A glycine sits in a short loop between two helices of the target, a helix-turn-helix domain protein. Having no side chain, it leaves the neighbouring backbone open to an approaching binder.

Target sequence: MKLTYTVEEVAEVLGISKSSVYNLRNAGTIHQLTKLPGCLFSAKEIQSIAGLETEVNAVNYRALKAENEELAKENAKLKNSIKKITSNVLEITGEFVND

Starting antibody Fv: VH: QVQLQQSGPGLVKPSQTLSLTCGISGDSISNILGRWNWLRQSPSRGLEWLGRTFYFGSWYNDYAVSMKSRITINPDTSRNQFSLQLNSVTPEDTAVYYCARQLPQFPGGFFIPPKVWGRGTLVTVSS VL: QSVLTQPPSASGTPGQRVTISCSGSSSNIGRSSVNWYQQVPGKPPKLLIYYNSNRPSGVSDRFSGSKSGTSASLAISGLQSEDEADYYCEAYDSSSGDPVFGGGTKLTVL

The predicted pose of the binder on its target:
Amino acid sequence: MKLTYTVEEVAEVLGISKSSVYNLRNAGTIHQLTKLPGCLFSAKEIQSIAGLETEVNAVNYRALKAENEELAKENAKLKNSIKKITSNVLEITGEFVND
Amino acid sequence: QVQLQQSGPGLVKPSQTLSLTCGISGDSISNILGRWNWLRQSPSRGLEWLGRTFYFGSWYNDYAVSMKSRITINPDTSRNQFSLQLNSVTPEDTAVYYCARQLPQFPGGFFIPPKVWGRGTLVTVSS
Amino acid sequence: QSVLTQPPSASGTPGQRVTISCSGSSSNIGRSSVNWYQQVPGKPPKLLIYYNSNRPSGVSDRFSGSKSGTSASLAISGLQSEDEADYYCEAYDSSSGDPVFGGGTKLTVL
Repeated sequence: MKLTYTVEEVAEVLGISKSSVYNLRNAGTIHQLTKLPGCLFSAKEIQSIAGLETEVNAVNYRALKAENEELAKENAKLKNSIKKITSNVLEITGEFVND
Repeated sequence: QVQLQQSGPGLVKPSQTLSLTCGISGDSISNILGRWNWLRQSPSRGLEWLGRTFYFGSWYNDYAVSMKSRITINPDTSRNQFSLQLNSVTPEDTAVYYCARQLPQFPGGFFIPPKVWGRGTLVTVSS
Repeated sequence: QSVLTQPPSASGTPGQRVTISCSGSSSNIGRSSVNWYQQVPGKPPKLLIYYNSNRPSGVSDRFSGSKSGTSASLAISGLQSEDEADYYCEAYDSSSGDPVFGGGTKLTVL
């Protein structure tokens, strides 16, 4: 697995010019690995910033939140149904002695 | 599904500014994965990439080195569109102009050439 | 004059294999990936091949790409009448600083 990217590789991965790679670096959006010779970038950071991991995480979060909300609604409906059934059973049982 | 709708005048006089607009439906121009490109095609020069705009925390532009002195590409987030302005046109700028959206390939995450294109706008530069 | 050189035309009969060449230099094909586009008259270009040999979804496996040295090749197997179109190669050119396109090849299916 590749650990670092050159400026040209960052440009290709992010679909931008080399000039824009430098602009992103200067803005602090991506970070040059200052302890290595040359102008190199963390492959992990660049792939994360490309939005692949972020888009997948956001889609997954929205899906899970929607599912959680649906389950919460269903739980509320089931709890209300149980309350109704319990109340009806108590009423009917009170009318029929020993069954 | 994403669609690109181009608009703008088809006739421009020499020395004036060519101005085109590309509307986006089915996606946001502020999508951090999106790269919003302009290209053109003429019989004499073939296909040429002109530039792009994209949002990545801020708005950025990449312009073809050959066009850099004359070109401006601007996003319009309120209308979900992006424009092309080409200054000081000559008859050599007569071409069909295209807008195109470029995204990363999934799975894998590397950007590939644009797959979604506008229909094209013929712009003639003539007196 | 295109930086990338393609033959202006090519032809084949249905069922045959046709190869379209794209010749460049060390500043483009020699160090950068090659992409290929199909264009039917009146329509925008359609991406056929990216990164030398990859097909996007929806592109038939009859289309294949390869690259060797400073040259690239698009092959179309099992030629069909709907393959009649213009074909363009493209690569980043470090000399000019821009992507460059071939002049195109008009494919005729006989």

HC and LC denote the antibody's heavy and light chains, each numbered sequentially. All structures came from modelling, and effects on binding were computed from those structures rather than measured. Each candidate was compared with the parent, the best design up to that point.

## Candidate 1: HC R52S + F54G

Both replacements fell in CDR-H2. HC R52 had hydrogen-bonded to the backbone of target G15, the loop glycine, while HC F54 lay against target I16 and S20.

The pair was predicted to diminish binding sharply and was dropped. No reliable pose emerged. Serine probably could not reach the backbone and glycine left nothing to cover I16, though the two effects could not be separated.

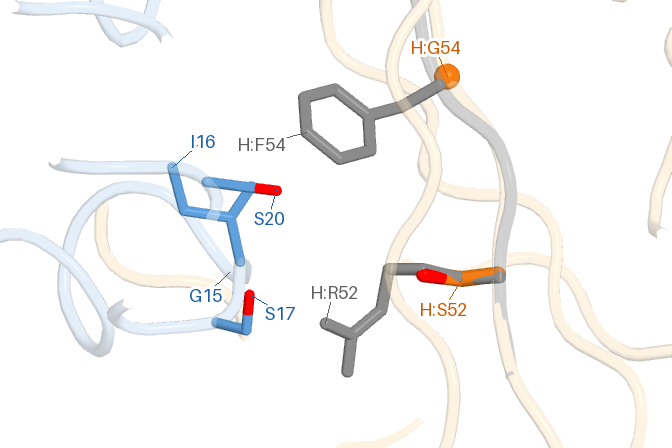
HC R52S + F54G laid onto the parent's pose near target G15, I16, S17 and S20, with old side chains gray, new ones orange and target residues blue. Dashes in these pictures mark polar contacts in a single prediction; only those that persist from model to model count as bonds in the text.

## Candidate 2: HC L33R + F56L

HC L33, in CDR-H1, had only grazed target A50 and L52. HC F56, in CDR-H2, had rested on target L24, T29 and I49.

Together the replacements were predicted to boost binding, and this became the parent. HC R33 lay along target L52 and E55, forming a salt bridge with the latter, while HC L56 met target L24 and A50. Charge pairing and a smaller hydrophobic side chain may each have helped, despite lost contacts with target E12, V13 and I16 elsewhere.

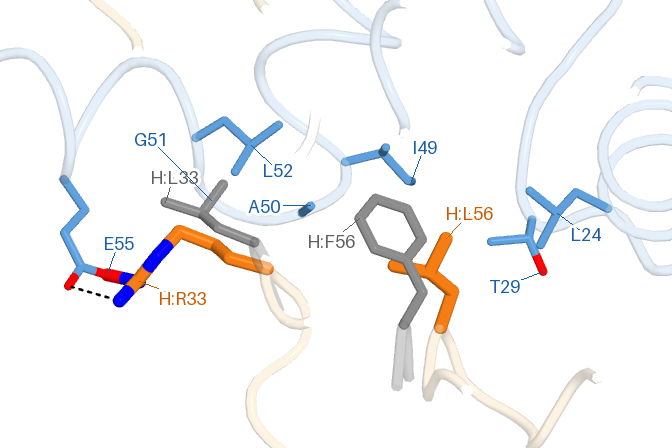
HC L33R + F56L with target L24, T29, I49, A50, L52 and E55.

## Candidate 3: HC F54M + LC R31H

In the parent, HC F54 sat against target I16, and LC R31 in CDR-L1 had no stable contact.

A large drop in predicted binding left the parent in place. HC M54 still touched I16 and LC H31 remained unengaged, but HC R35 lost its packing on I16 and HC I32 left target A50. Flexible methionine may have supported this area less well than a rigid ring, although the LC replacement could also have contributed.

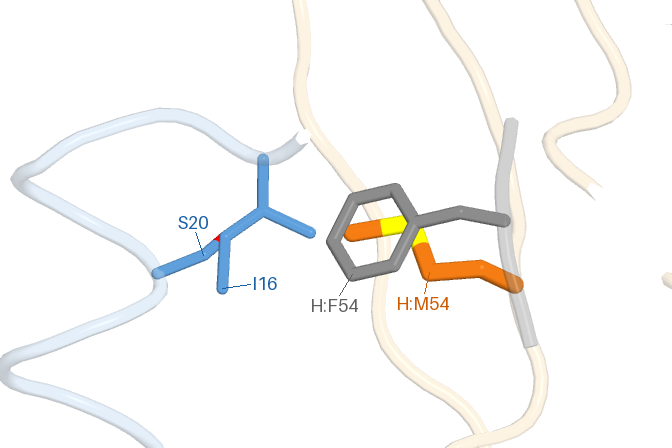
HC F54M beside target I16 and S20.

## Candidate 4: HC F110D

HC F110, in CDR-H3, had made only glancing contact with target N57.

Aspartate here was predicted to boost binding and was carried forward. It had no steady contact of its own, but the pose shifted: HC F54 reached target S20, HC L56 reached I49, and HC P104 met A50 as HC I32 left it. The benefit was probably indirect, with removal of a bulky, little-used ring letting the antibody settle differently.

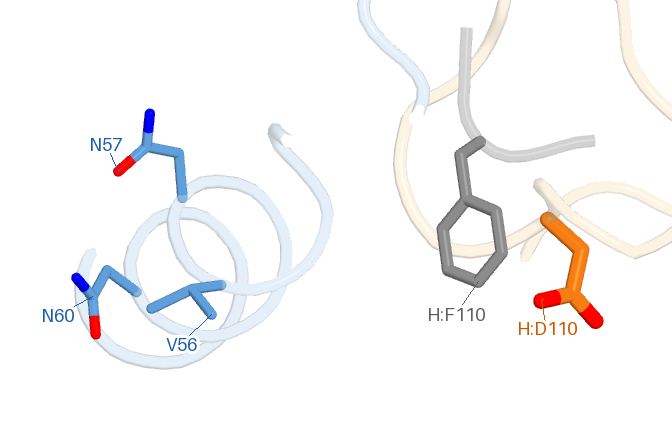
HC F110D near target V56, N57 and N60.

## Candidate 5: HC P104V

The CDR-H3 proline at HC 104 had rested on target A50.

Valine was predicted to diminish binding and was not kept. It touched both target L14 and A50, but HC R33 lost a hydrogen bond to the A50 backbone and HC F54 left target S20. Proline's constrained backbone may have held the loop in a shape worth more than the added contact.

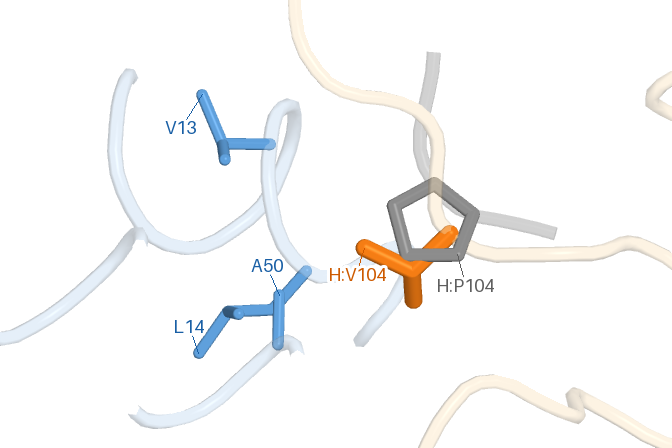
HC P104V, with the old binder laid onto the new pose, near target V13, L14 and A50.

## Candidate 6: HC F111N + I112H

These CDR-H3 neighbours had faced a target helix, HC F111 against E55 and R62, and HC I112 against A58.

Predicted binding was essentially unchanged, so the parent stayed. HC N111 made no lasting contact, whereas HC H112 hydrogen-bonded to target E55. Either the new bond offset the lost packing or that packing had contributed little.

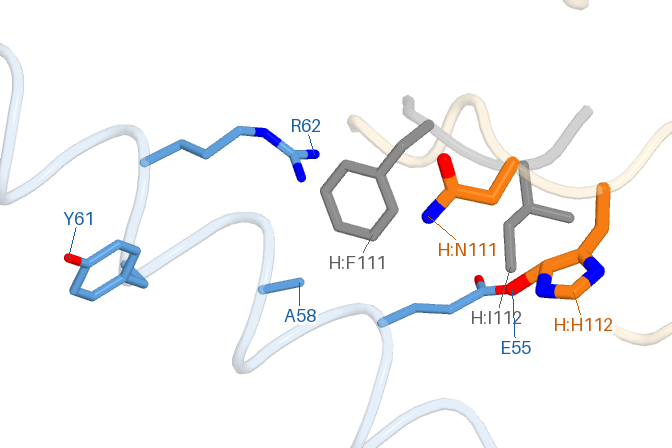
HC F111N + I112H with target E55, A58, Y61 and R62.

## Candidate 7: HC F111R + LC S94N

HC F111 had lain against target E55 and R62. In CDR-L3, the backbone of LC S94 had hydrogen-bonded to target K18.

This combination made no clear difference to predicted binding and was set aside. HC R111 found no steady partner, while LC N94 kept the backbone bond and added contact with target E8. HC F106 traded target V13 and Q47 for E55, and LC R31 lost a salt bridge to E8. The gains and losses may have cancelled.

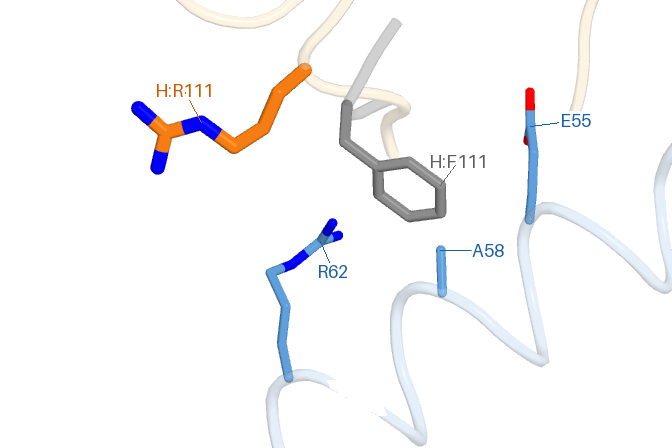
HC F111R near target E55, A58 and R62.

## Candidate 8: LC Y92M + D98L

Both positions lay in CDR-L3. LC Y92 had covered target A11 and E12 and hydrogen-bonded to the I16 backbone; LC D98 had no consistent contact.

The two replacements were predicted to boost binding, giving a new parent. LC M92 kept the packing on A11 and E12, and LC L98 settled against target S17. HC R52 gained contact with I16, and LC S96 made a backbone-to-backbone hydrogen bond with target K18, although the HC loosened around target S20, I49 and A50. A flexible side chain and the removal of an unpaired charge plausibly let CDR-L3 fit the target loop more closely.

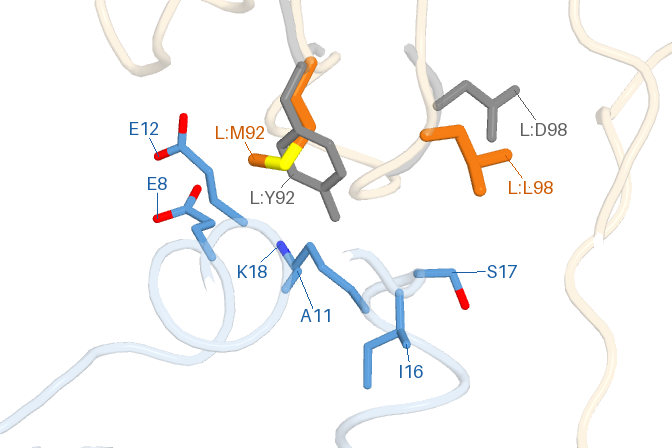
LC Y92M + D98L with target E8, A11, E12, I16, S17 and K18.

## Candidate 9: HC R33L + Y60N

HC R33, now returned to leucine, had been lying on target A50 and G51. HC Y60, in CDR-H2, had covered target N23 and L24.

Binding was predicted to diminish, and the parent was retained. HC L33 touched only A50, HC N60 scarcely reached L24, and HC F106 lost G51. Both new side chains were shorter and probably covered less surface, but neither was tested alone.

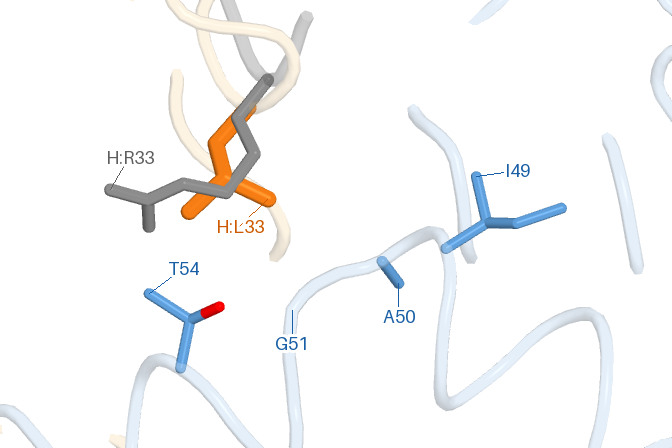
HC R33L near target I49, A50, G51 and T54.

## Candidate 10: HC R35M + F111E

HC R35, in CDR-H1, had hydrogen-bonded to the backbone of target L14 and leaned on G15 and I16. HC F111 now rested on target V59 and R62.

The candidate was predicted to diminish binding greatly and was discarded. The model found no dependable pose. Methionine cannot donate arginine's hydrogen bond, and other candidates had tolerated losing HC F111, so position 35 was the likelier cause. A penalty from the new glutamate remained possible.

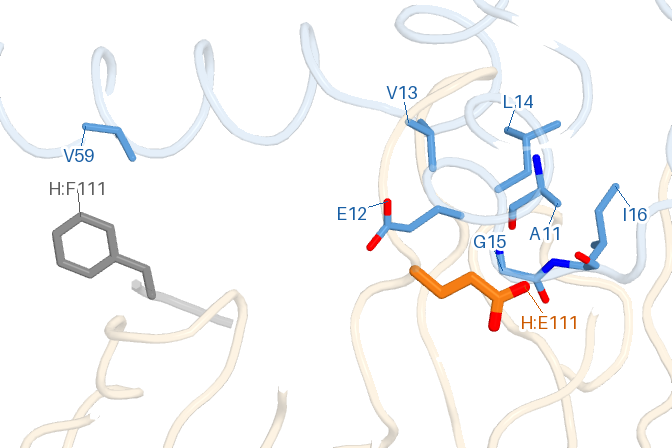
HC F111E laid onto the parent's pose, with target A11 through I16 and V59.

## Candidate 11: HC N61I + LC G97E

HC N61, in CDR-H2, had brushed target S20. LC G97, in CDR-L3, had only skimmed target A11, I16, S17 and K18.

Predicted binding fell steeply, and neither replacement was kept. HC I61 remained marginal, while LC E97 packed against K18 and formed a salt bridge with it. However, LC R31 lost its salt bridge to target E8, and LC S33 lost a backbone hydrogen bond to E12. Those losses may have mattered, but the contacts did not show which replacement was responsible.

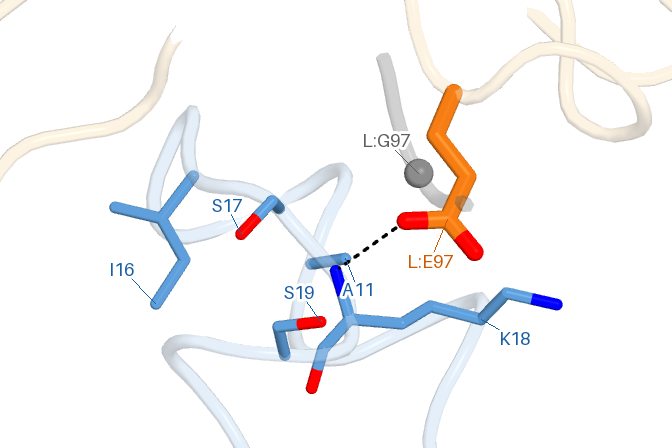
LC G97E beside target A11, I16, S17, K18 and S19.

## Candidate 12: HC F54L

This single replacement removed the HC ring that lay on target I16.

Leucine was predicted to diminish binding severely, so phenylalanine stayed. HC L54 still touched I16, but HC R35 lost its packing on target G15 and HC F111 left R62. As with methionine earlier, hydrophobic contact alone seemed insufficient. The flat ring may have braced the neighbouring side chains around the target loop.

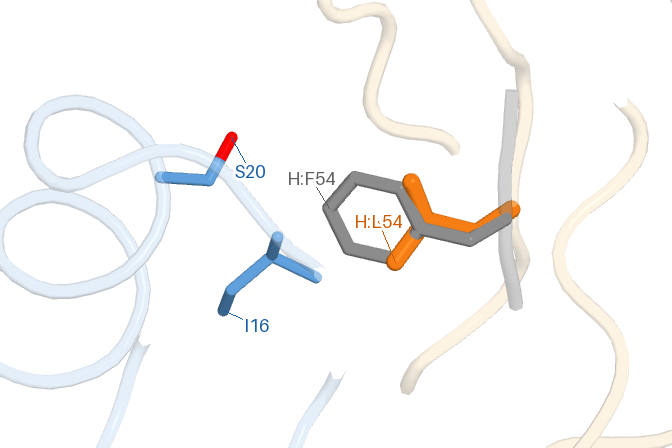
HC F54L beside target I16 and S20.

## Candidate 13: HC F106P

HC F106, in CDR-H3, had spread across target A50, G51 and L52.

Proline left predicted binding about level and was not adopted. It had no stable target contact, but HC Q105 gained a backbone-to-backbone hydrogen bond with target V13. That bond may have made up for the missing ring and for lost HC contacts with target A50 and R62.

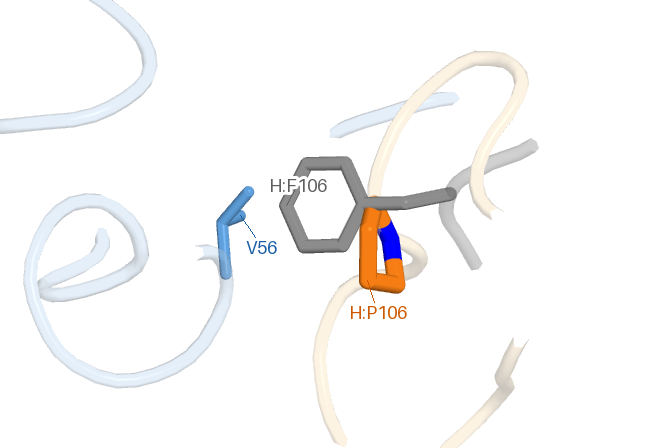
HC F106P, with the old binder laid onto the new pose, near target V56.

## Candidate 14: HC R35N + LC M92Y

HC R35 had bonded to the target L14 backbone while packing on G15 and I16. LC M92 had rested on target A11 and E12.

These replacements were predicted to diminish binding by a wide margin and were rejected. HC N35 hydrogen-bonded to the L14 and G15 backbones but lacked arginine's packing. LC Y92 kept methionine's contacts and bonded to the A11 and I16 backbones, while LC L98 left target S17. The added hydrogen bonds apparently could not make up for a poorer fit around the loop.

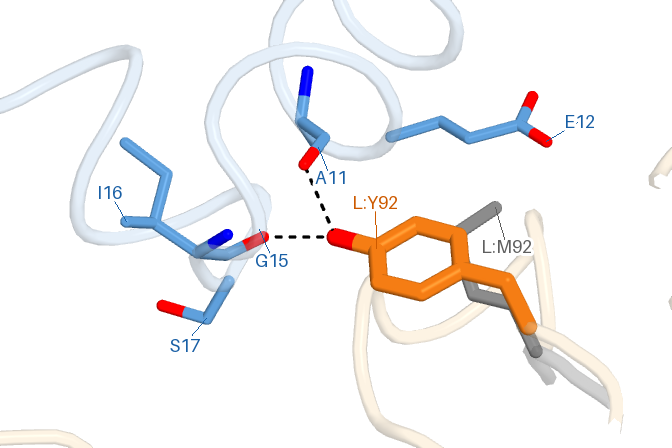
LC M92Y, with the old binder laid onto the new pose, near target A11, E12, G15, I16 and S17.

## Candidate 15: LC S96E + G97E

LC S96 had shared a backbone-to-backbone hydrogen bond with target K18, and LC G97 had lightly touched target A11, I16, S17 and K18.

With no appreciable change in predicted binding, the parent remained. LC E96 kept the backbone bond and added hydrogen bonds to target K18 and S19, while LC E97 lay against target E8, A11 and K18. The cost of stripping water from the new charges may have offset these gains. Tolerance of LC E97 here cast suspicion on HC N61I in candidate 11, without isolating it.

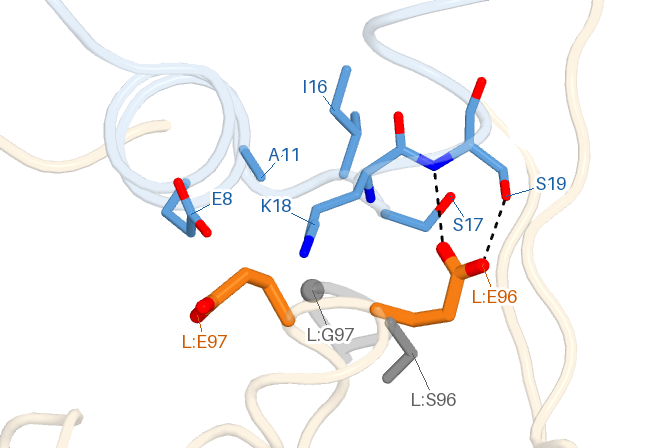
LC S96E + G97E with target E8, A11, I16, S17, K18 and S19.

## Candidate 16: LC M92Y

Tyrosine was restored on its own where LC M92 had contacted target A11 and E12.

The reversion was predicted to diminish binding, and methionine was kept. LC Y92 packed only on E12, suggesting that methionine adapted better to this helix surface. The result also supported a role for LC Y92M in candidate 8's gain.

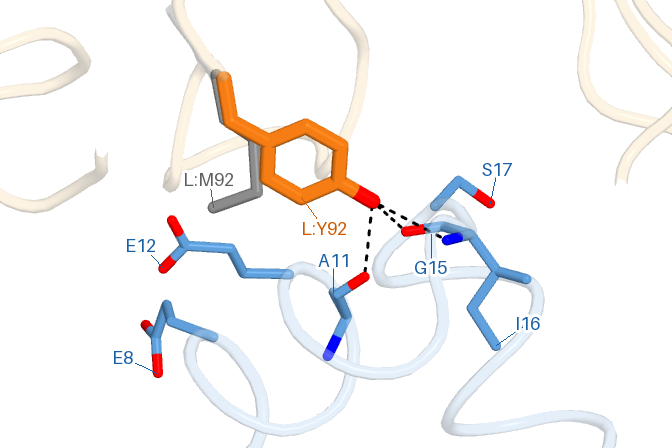
LC M92Y near target E8, A11, E12, G15, I16 and S17.

## The resulting design and what the predictions favored

Candidate 8 was the best overall, carrying HC L33R + F56L + F110D and LC Y92M + D98L. Its interface was modelled with confidence, and it was predicted to bind far better than the starting antibody.

Final sequence: VH: QVQLQQSGPGLVKPSQTLSLTCGISGDSISNIRGRWNWLRQSPSRGLEWLGRTFYLGSWYNDYAVSMKSRITINPDTSRNQFSLQLNSVTPEDTAVYYCARQLPQFPGGDFIPPKVWGRGTLVTVSS VL: QSVLTQPPSASGTPGQRVTISCSGSSSNIGRSSVNWYQQVPGKPPKLLIYYNSNRPSGVSDRFSGSKSGTSASLAISGLQSEDEADYYCEAMDSSSGLPVFGGGTKLTVL

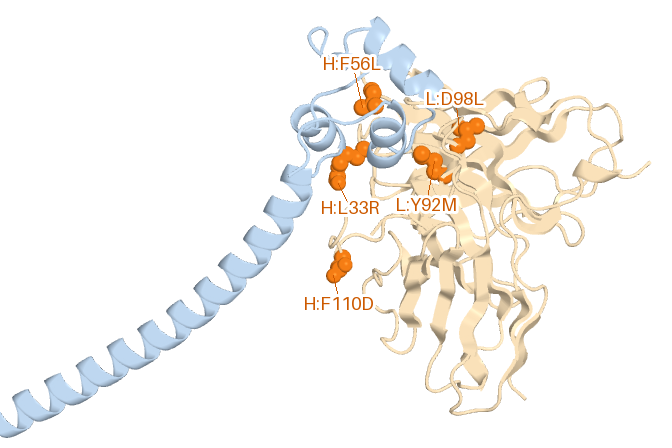
The whole final complex, with the target pale blue, the binder pale orange and side chains that differ from the start as orange spheres.

The predictions favored a close grip on target L14 through S17. HC R35 and R52 supplied long hydrogen-bond donors for the exposed backbone, HC F54 an aromatic ring for I16, and framework HC D62 an acceptor for S17 and S20, though D62 was never varied. Every candidate that replaced HC R35, R52 or F54 had far weaker predicted binding, but only F54 was tested alone.

Around this core, the models favored methionine at LC 92 over target A11 and E12, and proline at HC 104 against A50. Support was less direct for LC L98 on target S17, HC L56 and Y60 around L24, and HC R33 on A50 and G51, since each was changed only in a pair. HC 110 did better as aspartate than as phenylalanine, while HC 106 and 111 tolerated some substitutions.

The predictions argued against shortening the core arginines, exchanging the HC F54 ring for an aliphatic side chain, or adding polar contacts at the edge at the expense of packing on the glycine loop.